Student: The target is the DUF721 domain-containing protein from a Candidatus Saccharibacteria bacterium.

Target sequence: MNELSDLLKQRTPQEPPQVAALKAYVKEKYNQAIQVQTNRTHYTIVVPGAALAGRLRTESAQITEHCSLDKKLVIRIGY

Starting minibinder sequence: MSKKVKKYLKEARKVLTEYKNMLVKKFDSVEDAEKEFKKFVKEIKKILKKKLSKTEIIIFEFYLNQLAEIFLEKLEKELKKKAKKKKNQ

In silico complex, binder last:
Amino acid sequence: MNELSDLLKQRTPQEPPQVAALKAYVKEKYNQAIQVQTNRTHYTIVVPGAALAGRLRTESAQITEHCSLDKKLVIRIGY
Amino acid sequence: MSKKVKKYLKEARKVLTEYKNMLVKKFDSVEDAEKEFKKFVKEIKKILKKKLSKTEIIIFEFYLNQLAEIFLEKLEKELKKKAKKKKNQ
Repeated sequence: MNELSDLLKQRTPQEPPQVAALKAYVKEKYNQAIQVQTNRTHYTIVVPGAALAGRLRTESAQITEHCSLDKKLVIRIGY
Repeated sequence: MSKKVKKYLKEARKVLTEYKNMLVKKFDSVEDAEKEFKKFVKEIKKILKKKLSKTEIIIFEFYLNQLAEIFLEKLEKELKKKAKKKKNQ
């Protein structure tokens, strides 16, 4: 009866590595925790203000390369 | 329903609850979290196919799939609630 409890202990949920990289990039460079939404066509970074959104849009090509993104990057203002 | 199947369904409900809570804590994206939840359900089936008879696994999977649908709805609602709570802060 311990088989399912053992499975639970062994299995840690894993976000896609690209999502983890995006969160790390923005945290390291801007000290900002962000939300990342994904769908079939793009990643969406949700940031709290227009100034950061503008900076991230300017850096979009750098972010795509650094984080090895396999989809388009969209930056949205929100919480 | 056999005693063995009932016992595994009870344990499955417990671990699905705990895994859902881990997903809500860690994930922002409903789509990504649902993918991970479905992988976990598949692993449960894989393990118990080795433990249950042919008849038992058919019954177990029927009820497990119903449980999984309920938990997927809860997962989506809780992730949306988490996103809303952050917006209001």

Tutor: Every structure and binding outcome here is a computed prediction rather than a measurement.

Student: The first trial puts isoleucine in place of the binder's Leu23. How would you characterise its impact on the bound state?

Tutor: The bound state is predicted to be stabilised. Both side chains rest against target Pro13 from the binder's first helix, and binder Glu36 now reaches that proline too. Isoleucine branches closer to the backbone, which may give a snugger fit. This variant becomes the parent sequence, on which further swaps are made.

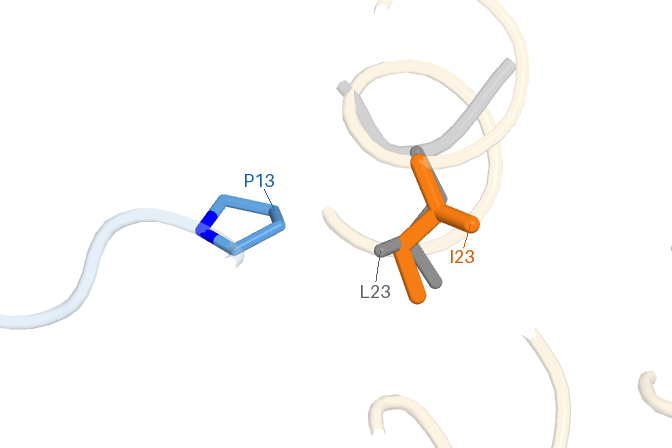
Isoleucine (orange) in place of binder Leu23 (gray), with target Pro13 (blue). In every panel, a dashed line is a polar contact in that particular model; the text goes by what most predictions agree on, which may be fewer bonds.

Student: In which direction does arginine in place of Ile23 push binding?

Tutor: Sharply downward, in the prediction. Isoleucine lies against target Pro13, whereas the arginine variant has no reliable bound arrangement. A long, charged side chain probably suits the nonpolar proline ring poorly. Ile23 stays.

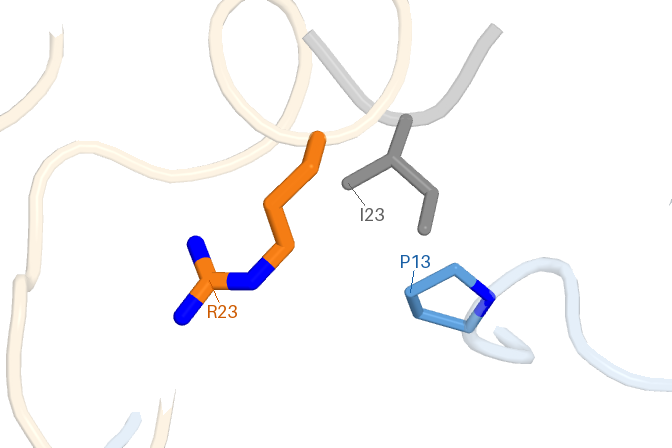
Arginine in place of binder Ile23, with target Pro13.

Student: How would methionine in place of Tyr19, together with aspartate in place of Glu36, change the binder's engagement with the target?

Tutor: The pair is expected to weaken engagement. Tyr19, in the first helix, touches target Leu8, Arg11 and Pro13 and hydrogen-bonds to Arg11. Methionine loses that bond and the proline contact. In the second helix, Asp36 keeps the salt bridge to target Arg11 and adds hydrogen bonds with Arg11 and Gln14, while binder Lys26 loses its bond to the Pro13 backbone. The gains apparently fail to cover the losses, but this trial cannot separate the swaps. Neither is kept.

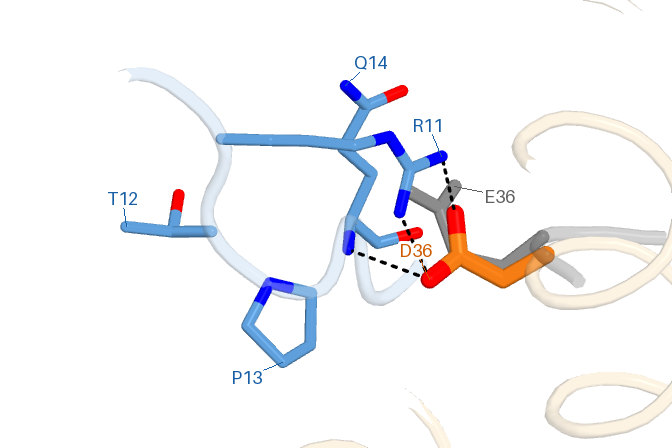
Aspartate in place of binder Glu36, with target Arg11, Thr12, Pro13 and Gln14.

Student: Characterise the binding outcome of arginine in place of Phe40.

Tutor: Impaired binding is predicted. From the second helix, Phe40 nestles against target Leu7, Leu8 and Arg11. Arginine keeps Leu8 and hydrogen-bonds to the target's Lys9 backbone, but gives up Leu7 and brings a positive charge near Arg11. The binder's first helix also loses contacts with target Leu4 and Leu8. Repulsion and poorer packing may both contribute, and Phe40 stays.

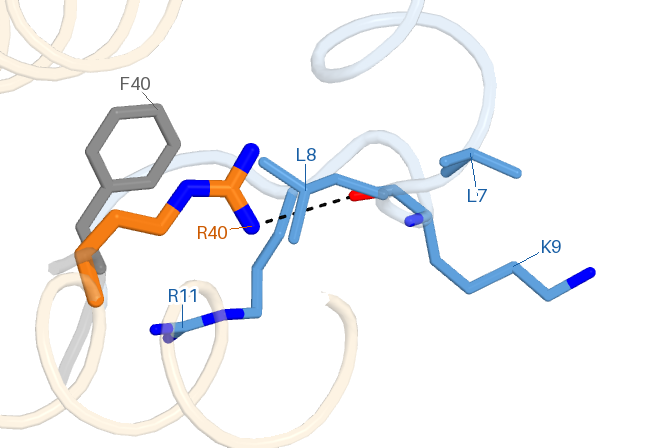
Arginine in place of binder Phe40, with target Leu7, Leu8, Lys9 and Arg11.

Student: Does binding rise with tyrosine in place of Phe27?

Tutor: No, predicted binding falls steeply. Phe27, in the loop after the first helix, lies along target Pro13, Gln14 and Glu15. With tyrosine, the binder cannot be placed on the target with any certainty. The added hydroxyl may lack room or a hydrogen-bond partner, though there are no contacts to confirm that. The swap is dropped.

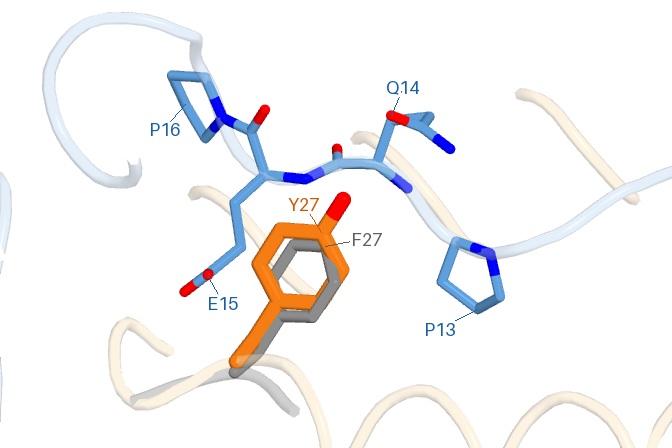
Tyrosine in place of binder Phe27, overlaid on the parent's pose, with target Pro13, Gln14, Glu15 and Pro16.

Student: What does glutamate in place of Tyr19 do to the bound state?

Tutor: The modelled bound state is greatly destabilised. Tyrosine offers both a ring for target Leu8 and Pro13 and a hydrogen bond to Arg11, while glutamate yields no trustworthy complex. An acid might seem a natural partner for that arginine, but with methionine also appearing in a poorer variant, the ring probably matters. Tyr19 remains.

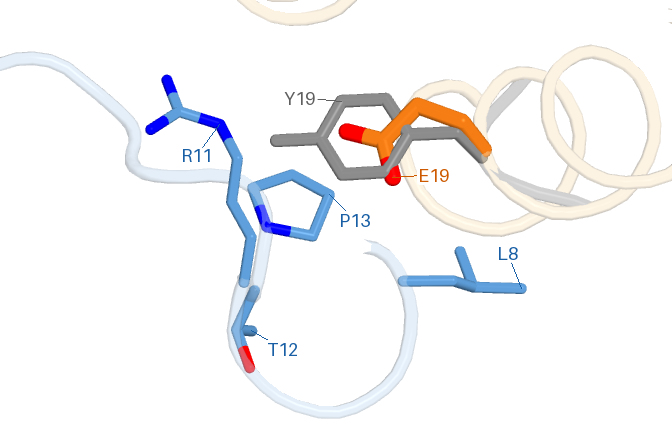
Glutamate in place of binder Tyr19, overlaid on the parent's pose, with target Leu8, Arg11, Thr12 and Pro13.

Student: Which way does glutamine in place of Ile47 push binding?

Tutor: Nowhere much; predicted binding stays put. Ile47, late in the second helix, meets target Glu3 and Leu7, whereas glutamine only grazes Leu7. That suggests this packing is dispensable. With nothing gained, the parent sequence keeps isoleucine.

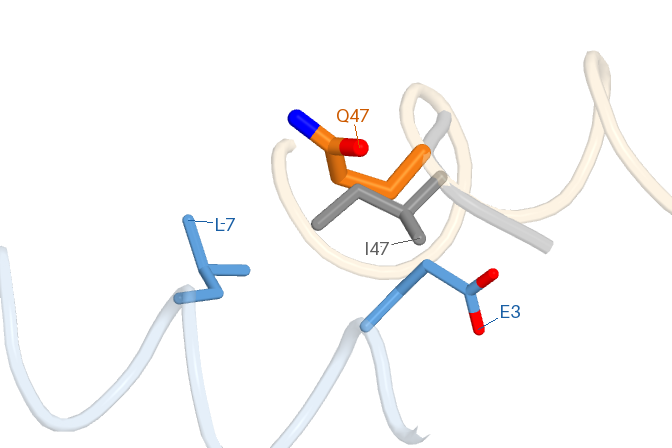
Glutamine in place of binder Ile47, with target Glu3 and Leu7.

Student: How would asparagine in place of Asp32 change engagement?

Tutor: It leaves computed engagement about the same. Asp32, early in the second helix, touches target Pro16 and hydrogen-bonds to Thr38. Asparagine, similar in size but neutral, keeps only the proline contact, so neither the charge nor that bond seems essential. Asp32 is retained.

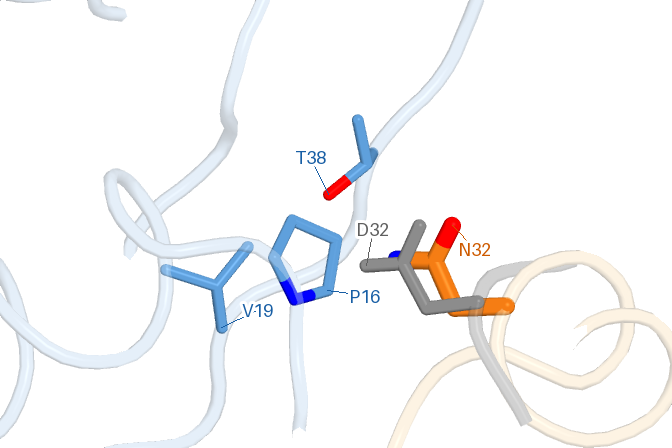
Asparagine in place of binder Asp32, with target Pro16, Val19 and Thr38.

Student: What is the binding outcome of isoleucine in place of Met22?

Tutor: Impaired binding, according to the model. Either residue contacts target Pro13 from the first helix, and the contact that disappears is a distant one, between binder Ile47 and target Glu3. That does not really explain the result, although flexible methionine may mould to the proline better. Met22 stays.

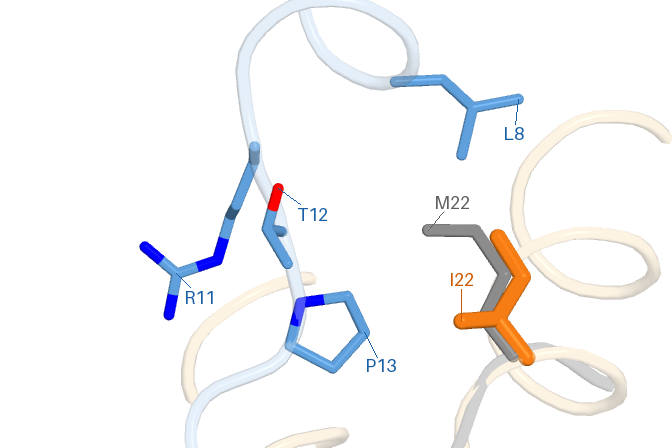
Isoleucine in place of binder Met22, with target Leu8, Arg11, Thr12 and Pro13.

Student: Determine whether binding rises with aspartate in place of Glu43 and glutamate in place of Tyr63.

Tutor: Yes, it is predicted to rise. In the second helix, Asp43 preserves the contact with target Leu7 and adds a salt bridge to Arg11. Binder Ser29 also comes up against target Gln37. Position 63, in the third helix, makes no lasting contact before or after. The salt bridge is a plausible cause, but neither swap is tested alone. Both enter the parent sequence.

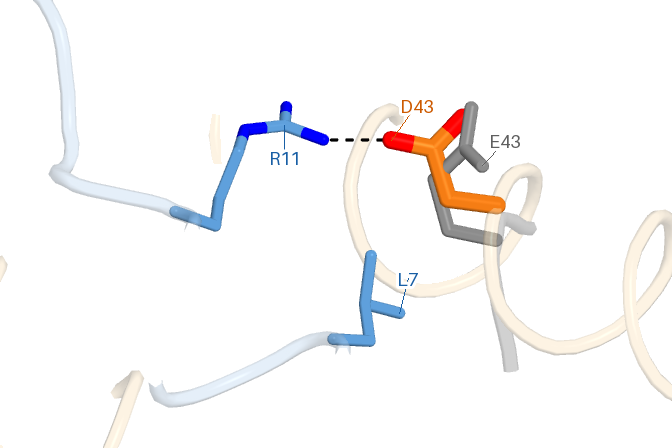
Aspartate in place of binder Glu43, with target Leu7 and Arg11.

Student: How do arginine in place of Glu36 and phenylalanine in place of Leu48 affect the bound state?

Tutor: It is severely destabilised in the prediction. In the parent's second helix, Glu36 pairs with target Arg11 and touches Pro13, while Leu48 meets target Leu4. The variant finds no dependable way to dock. The new arginine could repel Arg11 and the phenylalanine could crowd Leu4, so either or both may be responsible. Neither is carried forward.

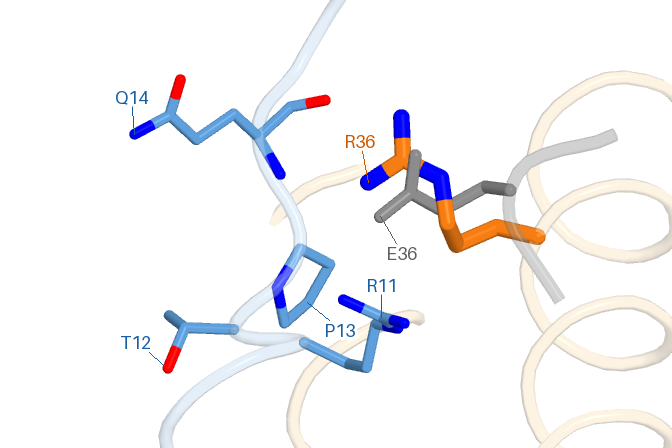
Arginine in place of binder Glu36, with target Arg11, Thr12, Pro13 and Gln14.

Student: In which direction do glutamine in place of Asp32 and phenylalanine in place of Ile47 push binding?

Tutor: Far downward, as modelled. Gln32 still touches target Pro16 and Thr38 but lacks the hydrogen bond to Thr38. Phe47 keeps target Glu3 and trades Leu7 for Leu4, and binder Asp43 loses Leu7 as well. Both positions tolerate replacements of similar size in the earlier trials, so extra bulk at one or both is a reasonable suspect. The parent sequence stands.

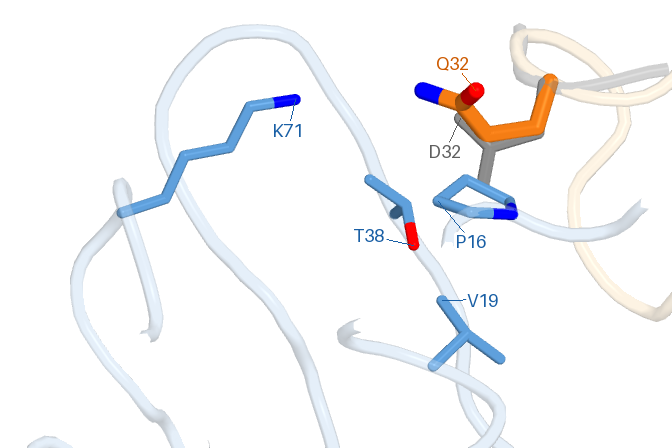
Glutamine in place of binder Asp32, with target Pro16, Val19, Thr38 and Lys71.

Student: How would aspartate in place of Glu36, on its own, change engagement?

Tutor: It weakens predicted engagement. The salt bridge to target Arg11 survives, but the shorter side chain no longer reaches Pro13, although binder Lys26 now leans on that proline. Aspartate does touch Pro13 when paired with Met19, yet that variant also fares worse. Glutamate's length therefore seems to give a better overall fit, and it stays.

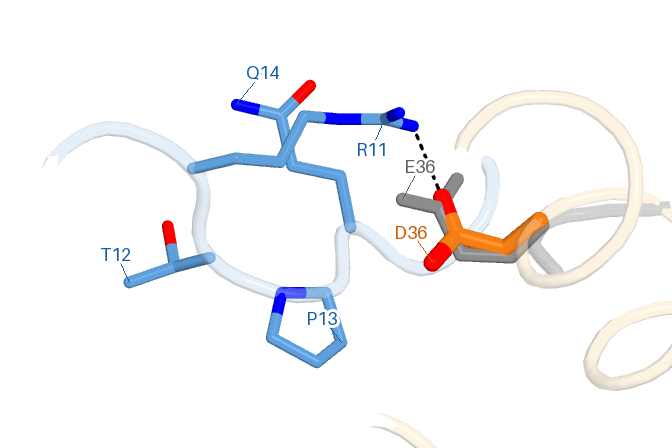
Aspartate in place of binder Glu36, with target Arg11, Thr12, Pro13 and Gln14.

Student: Characterise the binding outcome of tyrosine in place of Glu31.

Tutor: Improved binding is predicted. At the start of the second helix, Glu31 touches only target Asn39, while tyrosine spreads across Thr38, Asn39 and Arg40. A flat aromatic ring can lie well against amide and arginine groups, and the wider coverage probably accounts for the gain. Tyr31 joins the parent sequence.

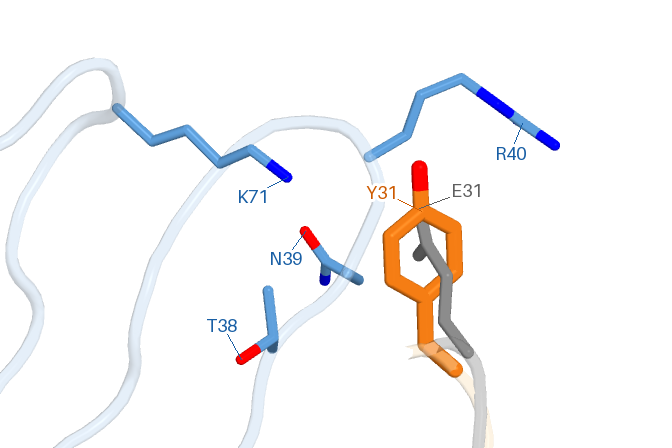
Tyrosine in place of binder Glu31, with target Thr38, Asn39, Arg40 and Lys71.

Student: Does binding rise with alanine in place of Lys87?

Tutor: No, computed binding stays roughly flat. Lys87, near the end of the third helix, rests on target Tyr79, which alanine scarcely reaches. That contact appears to contribute little, and the swap is not adopted.

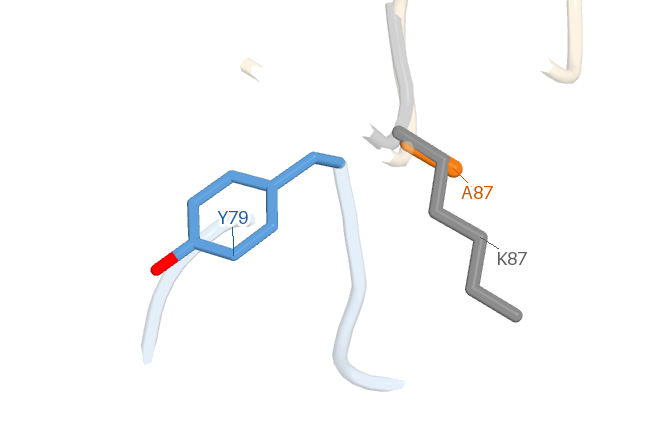
Alanine in place of binder Lys87, with target Tyr79.

Student: How would you characterise the impact of glutamate in place of Lys39 on the bound state?

Tutor: Its predicted stability is essentially unaltered. Lys39, in the second helix, sits near the like charge of target Arg11. Glutamate removes that pairing but only brushes the arginine, and binder Glu11 loses its contact with target Leu4 and its hydrogen bond to Ser5. These effects may cancel, or each may be small. Lys39 stays.

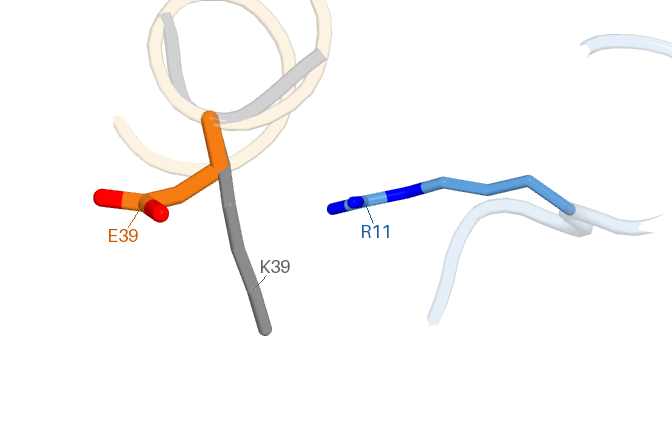
Glutamate in place of binder Lys39, with target Arg11.

Student: Which design comes out best overall?

Tutor: The one carrying isoleucine in place of Leu23, tyrosine in place of Glu31, aspartate in place of Glu43 and glutamate in place of Tyr63. It is predicted to bind far better than the starting design, with a confidently modelled interface.

Final sequence: MSKKVKKYLKEARKVLTEYKNMIVKKFDSVYDAEKEFKKFVKDIKKILKKKLSKTEIIIFEFELNQLAEIFLEKLEKELKKKAKKKKNQ

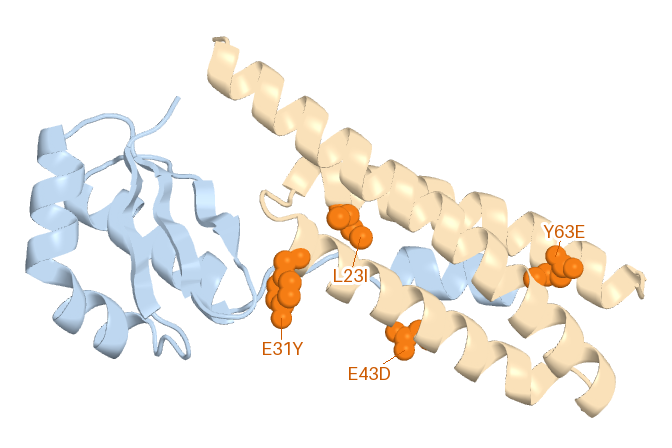
The whole final complex, with the target in pale blue, the binder in pale orange and the side chains that differ from the start as orange spheres.

Student: So what does this target want from a binder?

Tutor: The predictions favour nonpolar and aromatic cover for the target's stretch from Leu4 to Glu15. Binder Tyr19, Met22, Ile23 and Phe27 gather around target Pro13, and binder Phe40 covers target Leu7 and Leu8. Near target Arg11 they favour a tyrosine at binder position 19 and an acid at 36, specifically glutamate. Aspartate at 43 may help too, though its gain is shared with Glu63. Tyrosine at 31 extends the interface over target Thr38 to Arg40.

They argue against new positive charges near target Arg11 or Pro13, against giving up the rings at binder positions 19 and 40, and even against modest changes such as tyrosine at 27 or isoleucine at 22. Binder positions 32, 39, 47 and 87 look more forgiving, but enlarging 32 and 47 together is strongly disfavoured.